# Designing a minibinder against CbiO

An aspartate stands out in this site, a negative charge at the end of a strand of leucines. It belongs to the target, the cobalt import ATP-binding protein CbiO from Enterobacteriaceae, which is paired here with an 88-residue minibinder.

Target sequence: MAEDEIARRIDDALTLVDAQHFRRQPIQCLSHGQKKRVAIAGALVLRARYLLLDEPTAGLDPSGRTQMIDIIKRIVAQGNHVVISSHDIDLIYEVSDTVYVLRRGEVLAEGTPGEVFAQRELIEQAGLSQPWLVKLHAELGLPLCKTEAEFFRRMREKGTV

Starting binder: QKITAVLILDDVDEDDEDARLEFYKSIAAVVTGGPPPLSAVKQYNPVNPPSSSPDSDFEFFKLDDDDDDNSVAVVTGDDDKIILLRSQ

All structures and outcomes here come from computation, and no affinity is measured. Each design is made from the best one so far, the baseline, and compared with it. Mutations are always in the binder.

## The strands and loops around target Leu52 and Lys36

The design with Asn48 to Pro, Val72 to Gly and Asp80 to Glu, modelled with the target, is seemingly a much weaker binder. In the baseline, Asn48 only grazes the target, Val72 rests on target Tyr50 and Leu52, and Asp80 forms a salt bridge with target Lys36. The variant has no reliable pose, so its contacts cannot be read. Glycine may loosen the strand, but the mutations are not separated.

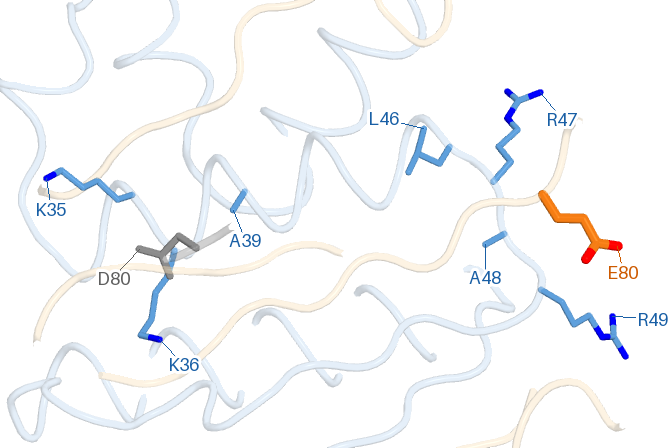
Asp80 to Glu, overlaid on the earlier pose near target Lys35 and Lys36, with the old side chain gray, the new one orange and target residues blue. In every panel, a dashed line is a polar contact in that particular model; only those that persist from model to model count as bonds in the text.

Leu63 to Gln with Val75 to Tyr renders the binder neither more nor less potent in the prediction. Gln63 gives up the leucine's contacts with target Ile6 and Arg9. Tyr75 keeps the valine's backbone pairing and its packing on target Ala39, Ile40 and Leu53, and adds a hydrogen bond to target Lys36. Gain and loss may cancel. The baseline stays.

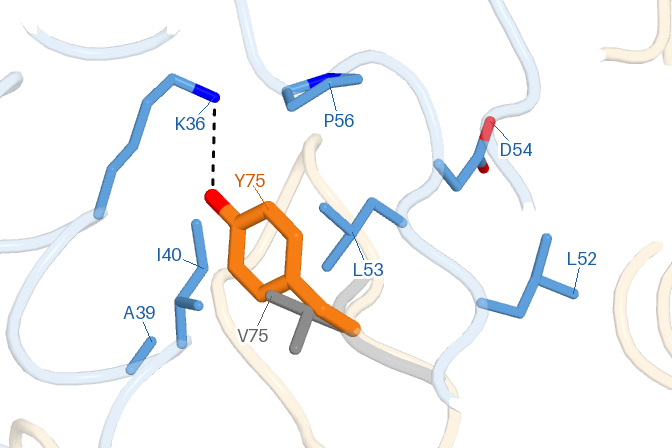
Val75 to Tyr, with target Lys36, Ala39, Ile40 and Leu53.

For Thr32 to Tyr, Asp69 to Tyr and Ala73 to Phe, the predicted effect on affinity is strongly detrimental. Thr32 touches target Tyr50, Asp69 is peripheral, and Ala73 pairs through its backbone with target Tyr50 and Leu52. The binder shifts, and none of the new rings holds a lasting contact. Their bulk may not fit the original arrangement.

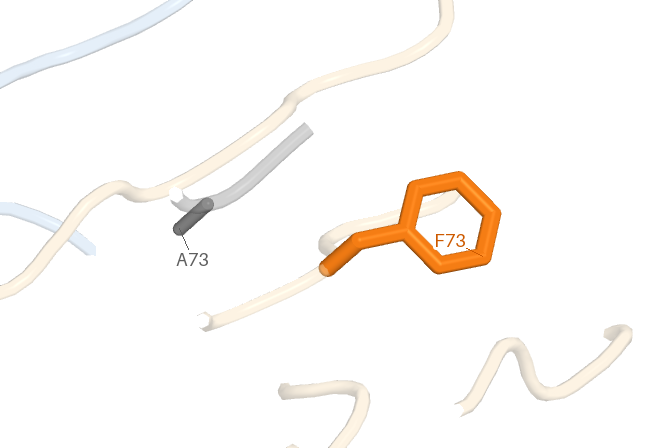
Ala73 to Phe, with the old binder overlaid on the new pose and no target residue close enough to draw.

With Lys2 to Ser and Ile82 to Val installed, the binder is expected to bind about as well as before. Ser2 gains backbone pairing with target Val82, which the lysine only brushes. The shorter binder Val82 keeps target Ala39 and Ala43 but loses Gly42, and binder Gly77 loses its hydrogen bond to target Lys36. These small trades appear to balance, and the starting binder remains the baseline.

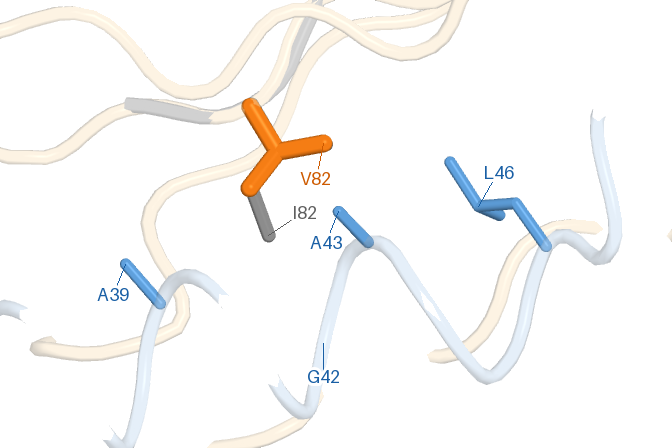
Ile82 to Val, with target Ala39, Gly42, Ala43 and Leu46.

## The first strand, the long loop and the helix

Here Leu7 to Ile and Asn48 to Met are examined. Predicted binding is enhanced, and both mutations enter the baseline. Ile7 keeps its backbone pairing and still lies against target Ile92, Val101, Phe117 and Leu128, exchanging His87 and Ile89 for Val99. Met48 settles on target Ile27 and Val38, where asparagine has little contact. Isoleucine generally suits a strand and flexible methionine suits a hydrophobic patch, so either may contribute.

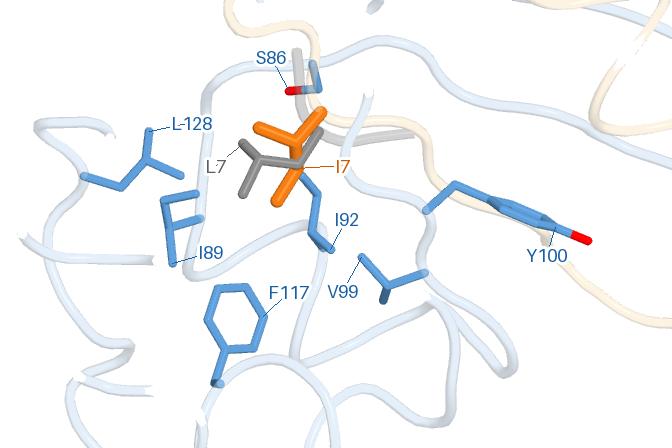
Leu7 to Ile, with target Ile89, Ile92, Val99, Phe117 and Leu128.

For the design with Pro46 to Tyr, Glu59 to Val and Phe61 to Leu, computed binding strength is far below the baseline. The pose changes. Tyr46 loses the proline's hold on target Gly42 and Val45, and Leu61 leaves the phenylalanine's site at target Ile6, Val45 and Leu46. Leu61 and the previously free position 59 now pair with the target strand from Tyr50 to Asp54, where binder residues 71 to 75 pair in the baseline. The new contacts thus seem to displace existing ones.

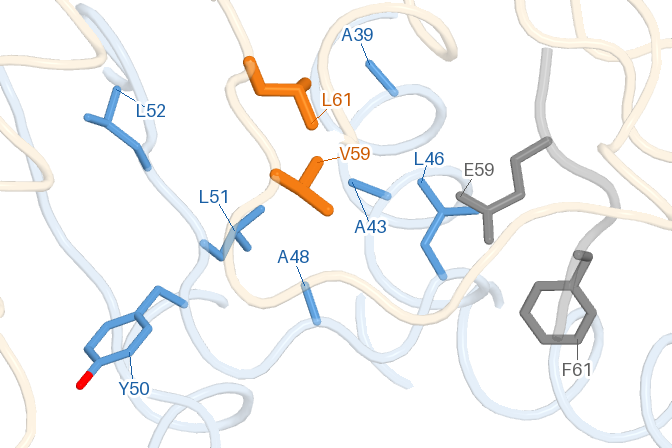
Phe61 to Leu and Glu59 to Val, with the old binder overlaid on the new pose near target Ala43, Leu51 and Leu52.

The design with Ile3 to Leu, Tyr24 to Glu and Ser26 to His appears, as modelled, to be a much weaker binder. Leu3 keeps the isoleucine's contacts, including target Val76, Ile84 and Val95, and position 26 has little contact either way. Tyr24 hydrogen bonds to target Asp54, whereas Glu24 sets a negative charge beside it. Repulsion is the likeliest explanation, though it is not tested alone.

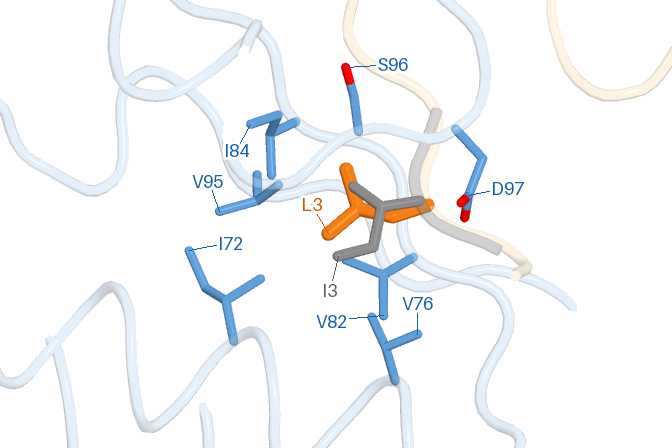
Ile3 to Leu, with target Ile72, Val76, Ile84 and Val95.

Phe23 to Lys, Ser56 to Pro and Phe60 to Ile together render the binder more potent in the prediction, and all are carried forward. Phe23 scarcely reaches target Asp54, while Lys23 forms a salt bridge with it. Positions 56 and 60 have no stable target contact before or after. Charge pairing is a plausible cause, although the loop mutations could help indirectly.

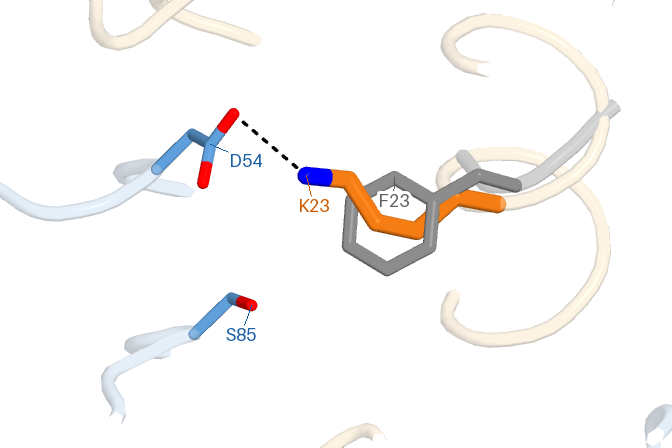
Phe23 to Lys, with target Asp54 and Ser85.

## The periphery of the interface

For Gln1 to Gly, Val41 to Thr and Glu59 to Val, the expected effect on affinity is severely detrimental. Position 1 only skims the target in either form, and the other two stay clear of it. Yet the binder moves, and its Val6 loses backbone pairing with target Ser86. Contacts at the mutated positions do not explain this.

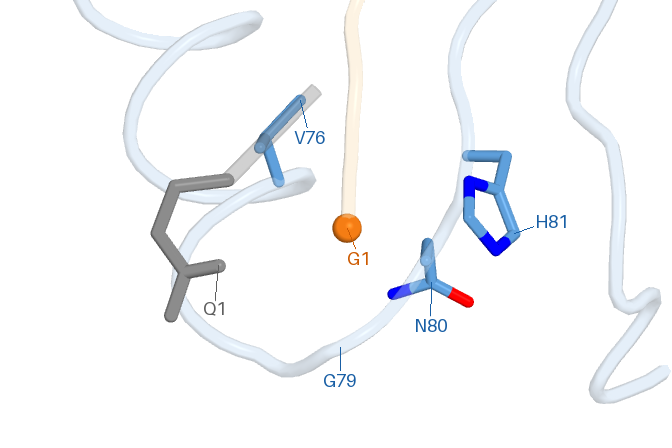
Gln1 to Gly, with target Val76, Gly79, Asn80 and His81.

With Glu59 to Val and Lys62 to Asn installed, the design is predicted to be an inferior binder. Neither position engages the target before or after. Elsewhere, binder Asn45 loses its hydrogen bond to the backbone of target Val38, and binder Pro46 comes off target Gly42 and Val45. This suggests an indirect effect on the loop's shape.

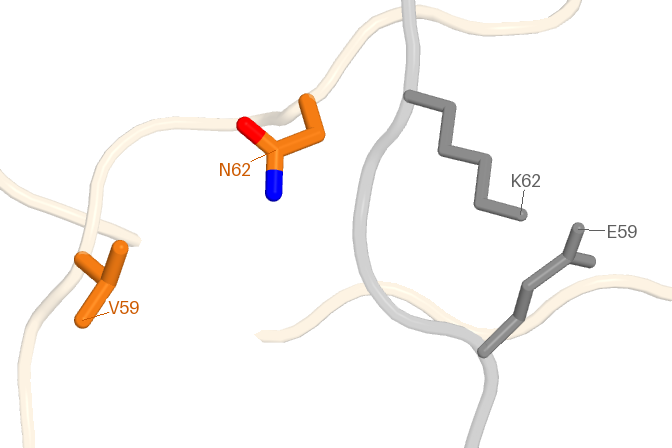
Glu59 to Val and Lys62 to Asn, with the old binder overlaid on the new pose and no target residue close enough to draw.

## The target helix from Lys35 to Leu46 and the adjoining sheet

Next come Val75 to Ala, Gly77 to Asp and Asp80 to Leu. Predicted binding is greatly diminished, and the pose shifts. Ala75 loses the valine's packing and backbone pairing. Asp77 lacks the glycine's backbone hydrogen bond to target Lys36, and Leu80, unable to form the salt bridge, ends up on target Tyr50. Since tyrosine is accommodated at 75, alanine may be too small, but the losses at Lys36 could matter as much.

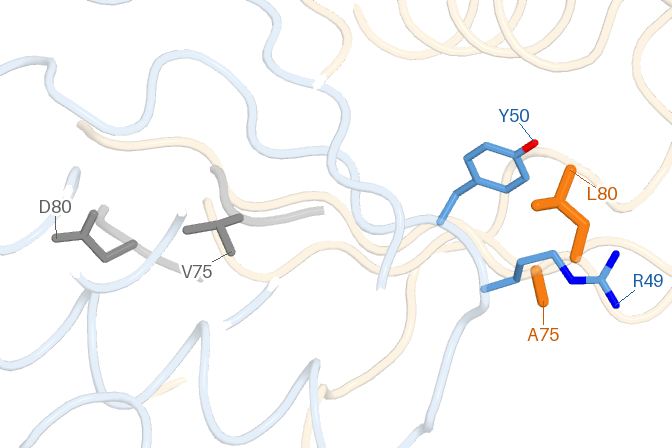
Val75 to Ala and Asp80 to Leu, with the old binder overlaid on the new pose near target Arg49 and Tyr50.

For Met48 to Val with Gly77 to Asn, computed binding strength is lower than the baseline. Val48 loses the methionine's contacts with target Pro26, Ile27 and Val38, perhaps for lack of reach. Asn77 drops the hydrogen bond to target Lys36 and only brushes target Asp54. Both replacements of Gly77 lose this bond, hinting that glycine's backbone freedom helps here.

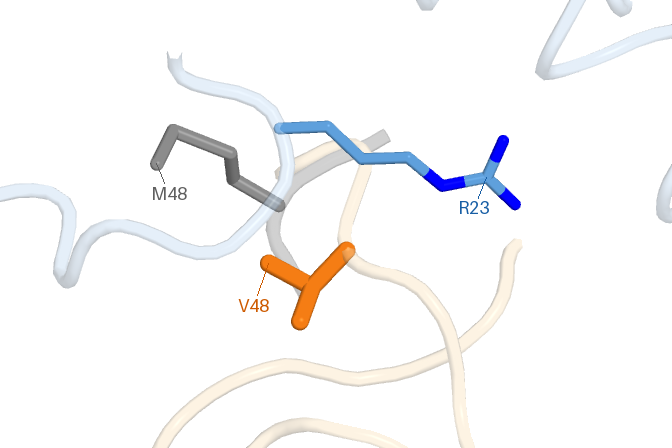
Met48 to Val, with the old binder overlaid on the new pose near target Arg23.

The design with Pro46 to Tyr, Phe61 to Leu and Asp68 to Gly is seemingly a weaker binder in the model. Tyr46 trades target Gly42 and Val45 for Ile27, and the smaller Leu61 keeps target Leu46 but loses Val45. Position 68 stays marginal. Both designs carrying Tyr46 and Leu61 fall behind, so proline and phenylalanine may fit this helix better, although their effects are never separated.

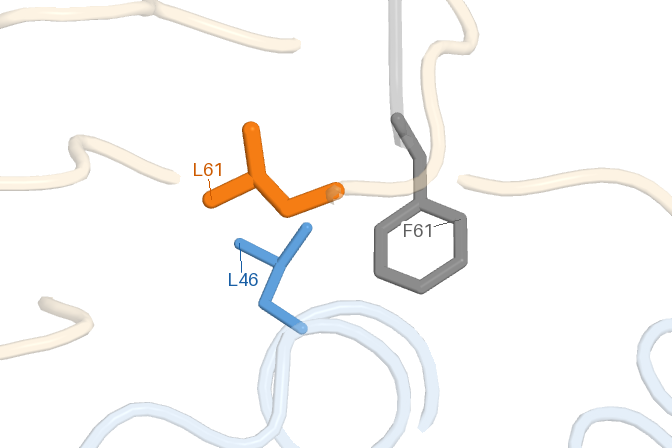
Phe61 to Leu, with the old binder overlaid on the new pose near target Leu46.

Pro49 to Val, Glu59 to Val and Asp65 to Gly render the binder less potent in the prediction. Val49 gains a contact with target Arg23 that proline lacks, while 59 and 65 remain off the interface. Binder Asn45 again loses its bond to target Val38. Every design containing Val59 does worse, but each has other mutations, so it remains only a suspect.

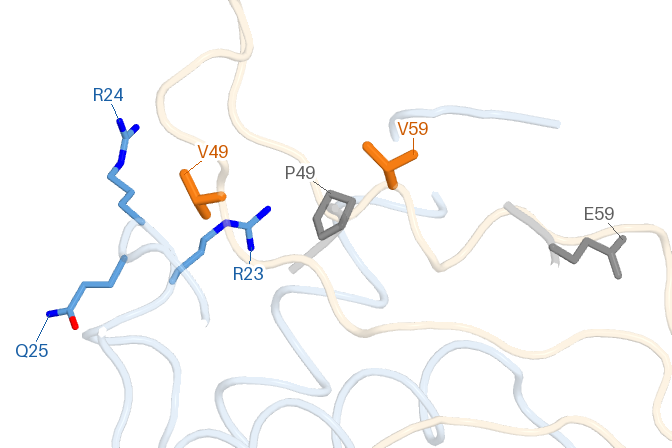
Pro49 to Val and Glu59 to Val, with the old binder overlaid on the new pose near target Arg23, Arg24 and Gln25.

For Gln1 to Asp with Ala5 to Asp, the predicted effect on affinity is heavily detrimental. Asp1 loses the glutamine's faint contacts. Ala5 sits against target Ile92 and pairs with Thr98 and Tyr100. In the shifted pose, Asp5 loses target Ile92 and Tyr100 and lies near the like charge of target Asp97. A carboxylate probably suits this hydrophobic stretch poorly.

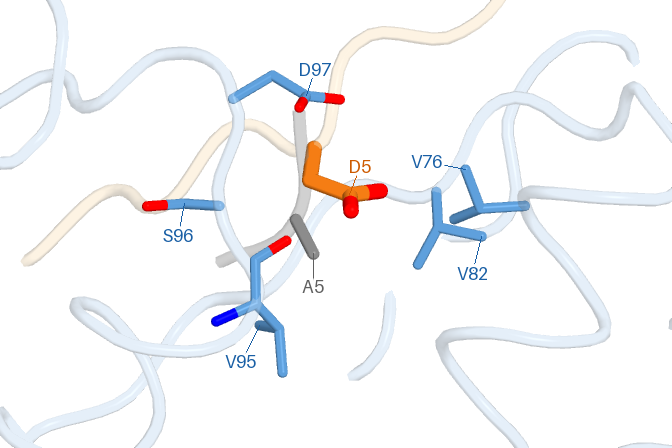
Ala5 to Asp, with the old binder overlaid on the new pose near target Val95, Ser96 and Asp97.

## The whole interface

The best design carries Leu7 to Ile, Phe23 to Lys, Asn48 to Met, Ser56 to Pro and Phe60 to Ile. It is predicted to bind better than the starting binder, with a confidently modelled interface.

Final binder: QKITAVIILDDVDEDDEDARLEKYKSIAAVVTGGPPPLSAVKQYNPVMPPSSSPDPDFEIFKLDDDDDDNSVAVVTGDDDKIILLRSQ

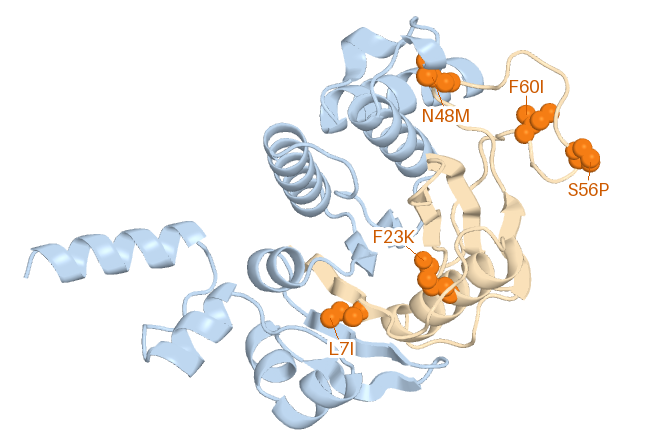
The final complex, with the target pale blue, the binder pale orange and side chains that differ from the start as orange spheres.

The predictions favor a binder that joins the target's sheet. Binder residues 3 to 9 pair with target strands around Ile84 and Tyr100, with hydrophobic side chains at 3, 7 and 9 and a small nonpolar one at 5. Binder residues 71 to 75 pair along target Tyr50 to Asp54, with valine at 72, alanine at 73, and valine or possibly tyrosine at 75.

Near target Asp54, the favored binder residues are a positive Lys23 and a hydrogen-bonding Tyr24. Target Lys36 is met by binder Gly77 and Asp80. Binder Pro46, Val47, Met48 and Phe61 supply hydrophobic cover from target Ile27 to Leu46.

Most mutations come in groups, so these preferences are inferences. The predictions argue against acidic residues at binder positions 5 and 24, glycine or bulky rings at 72 and 73 respectively, and shorter side chains at 48 and 75. They also call for caution with loop residues such as Glu59, which may support the interface without touching the target.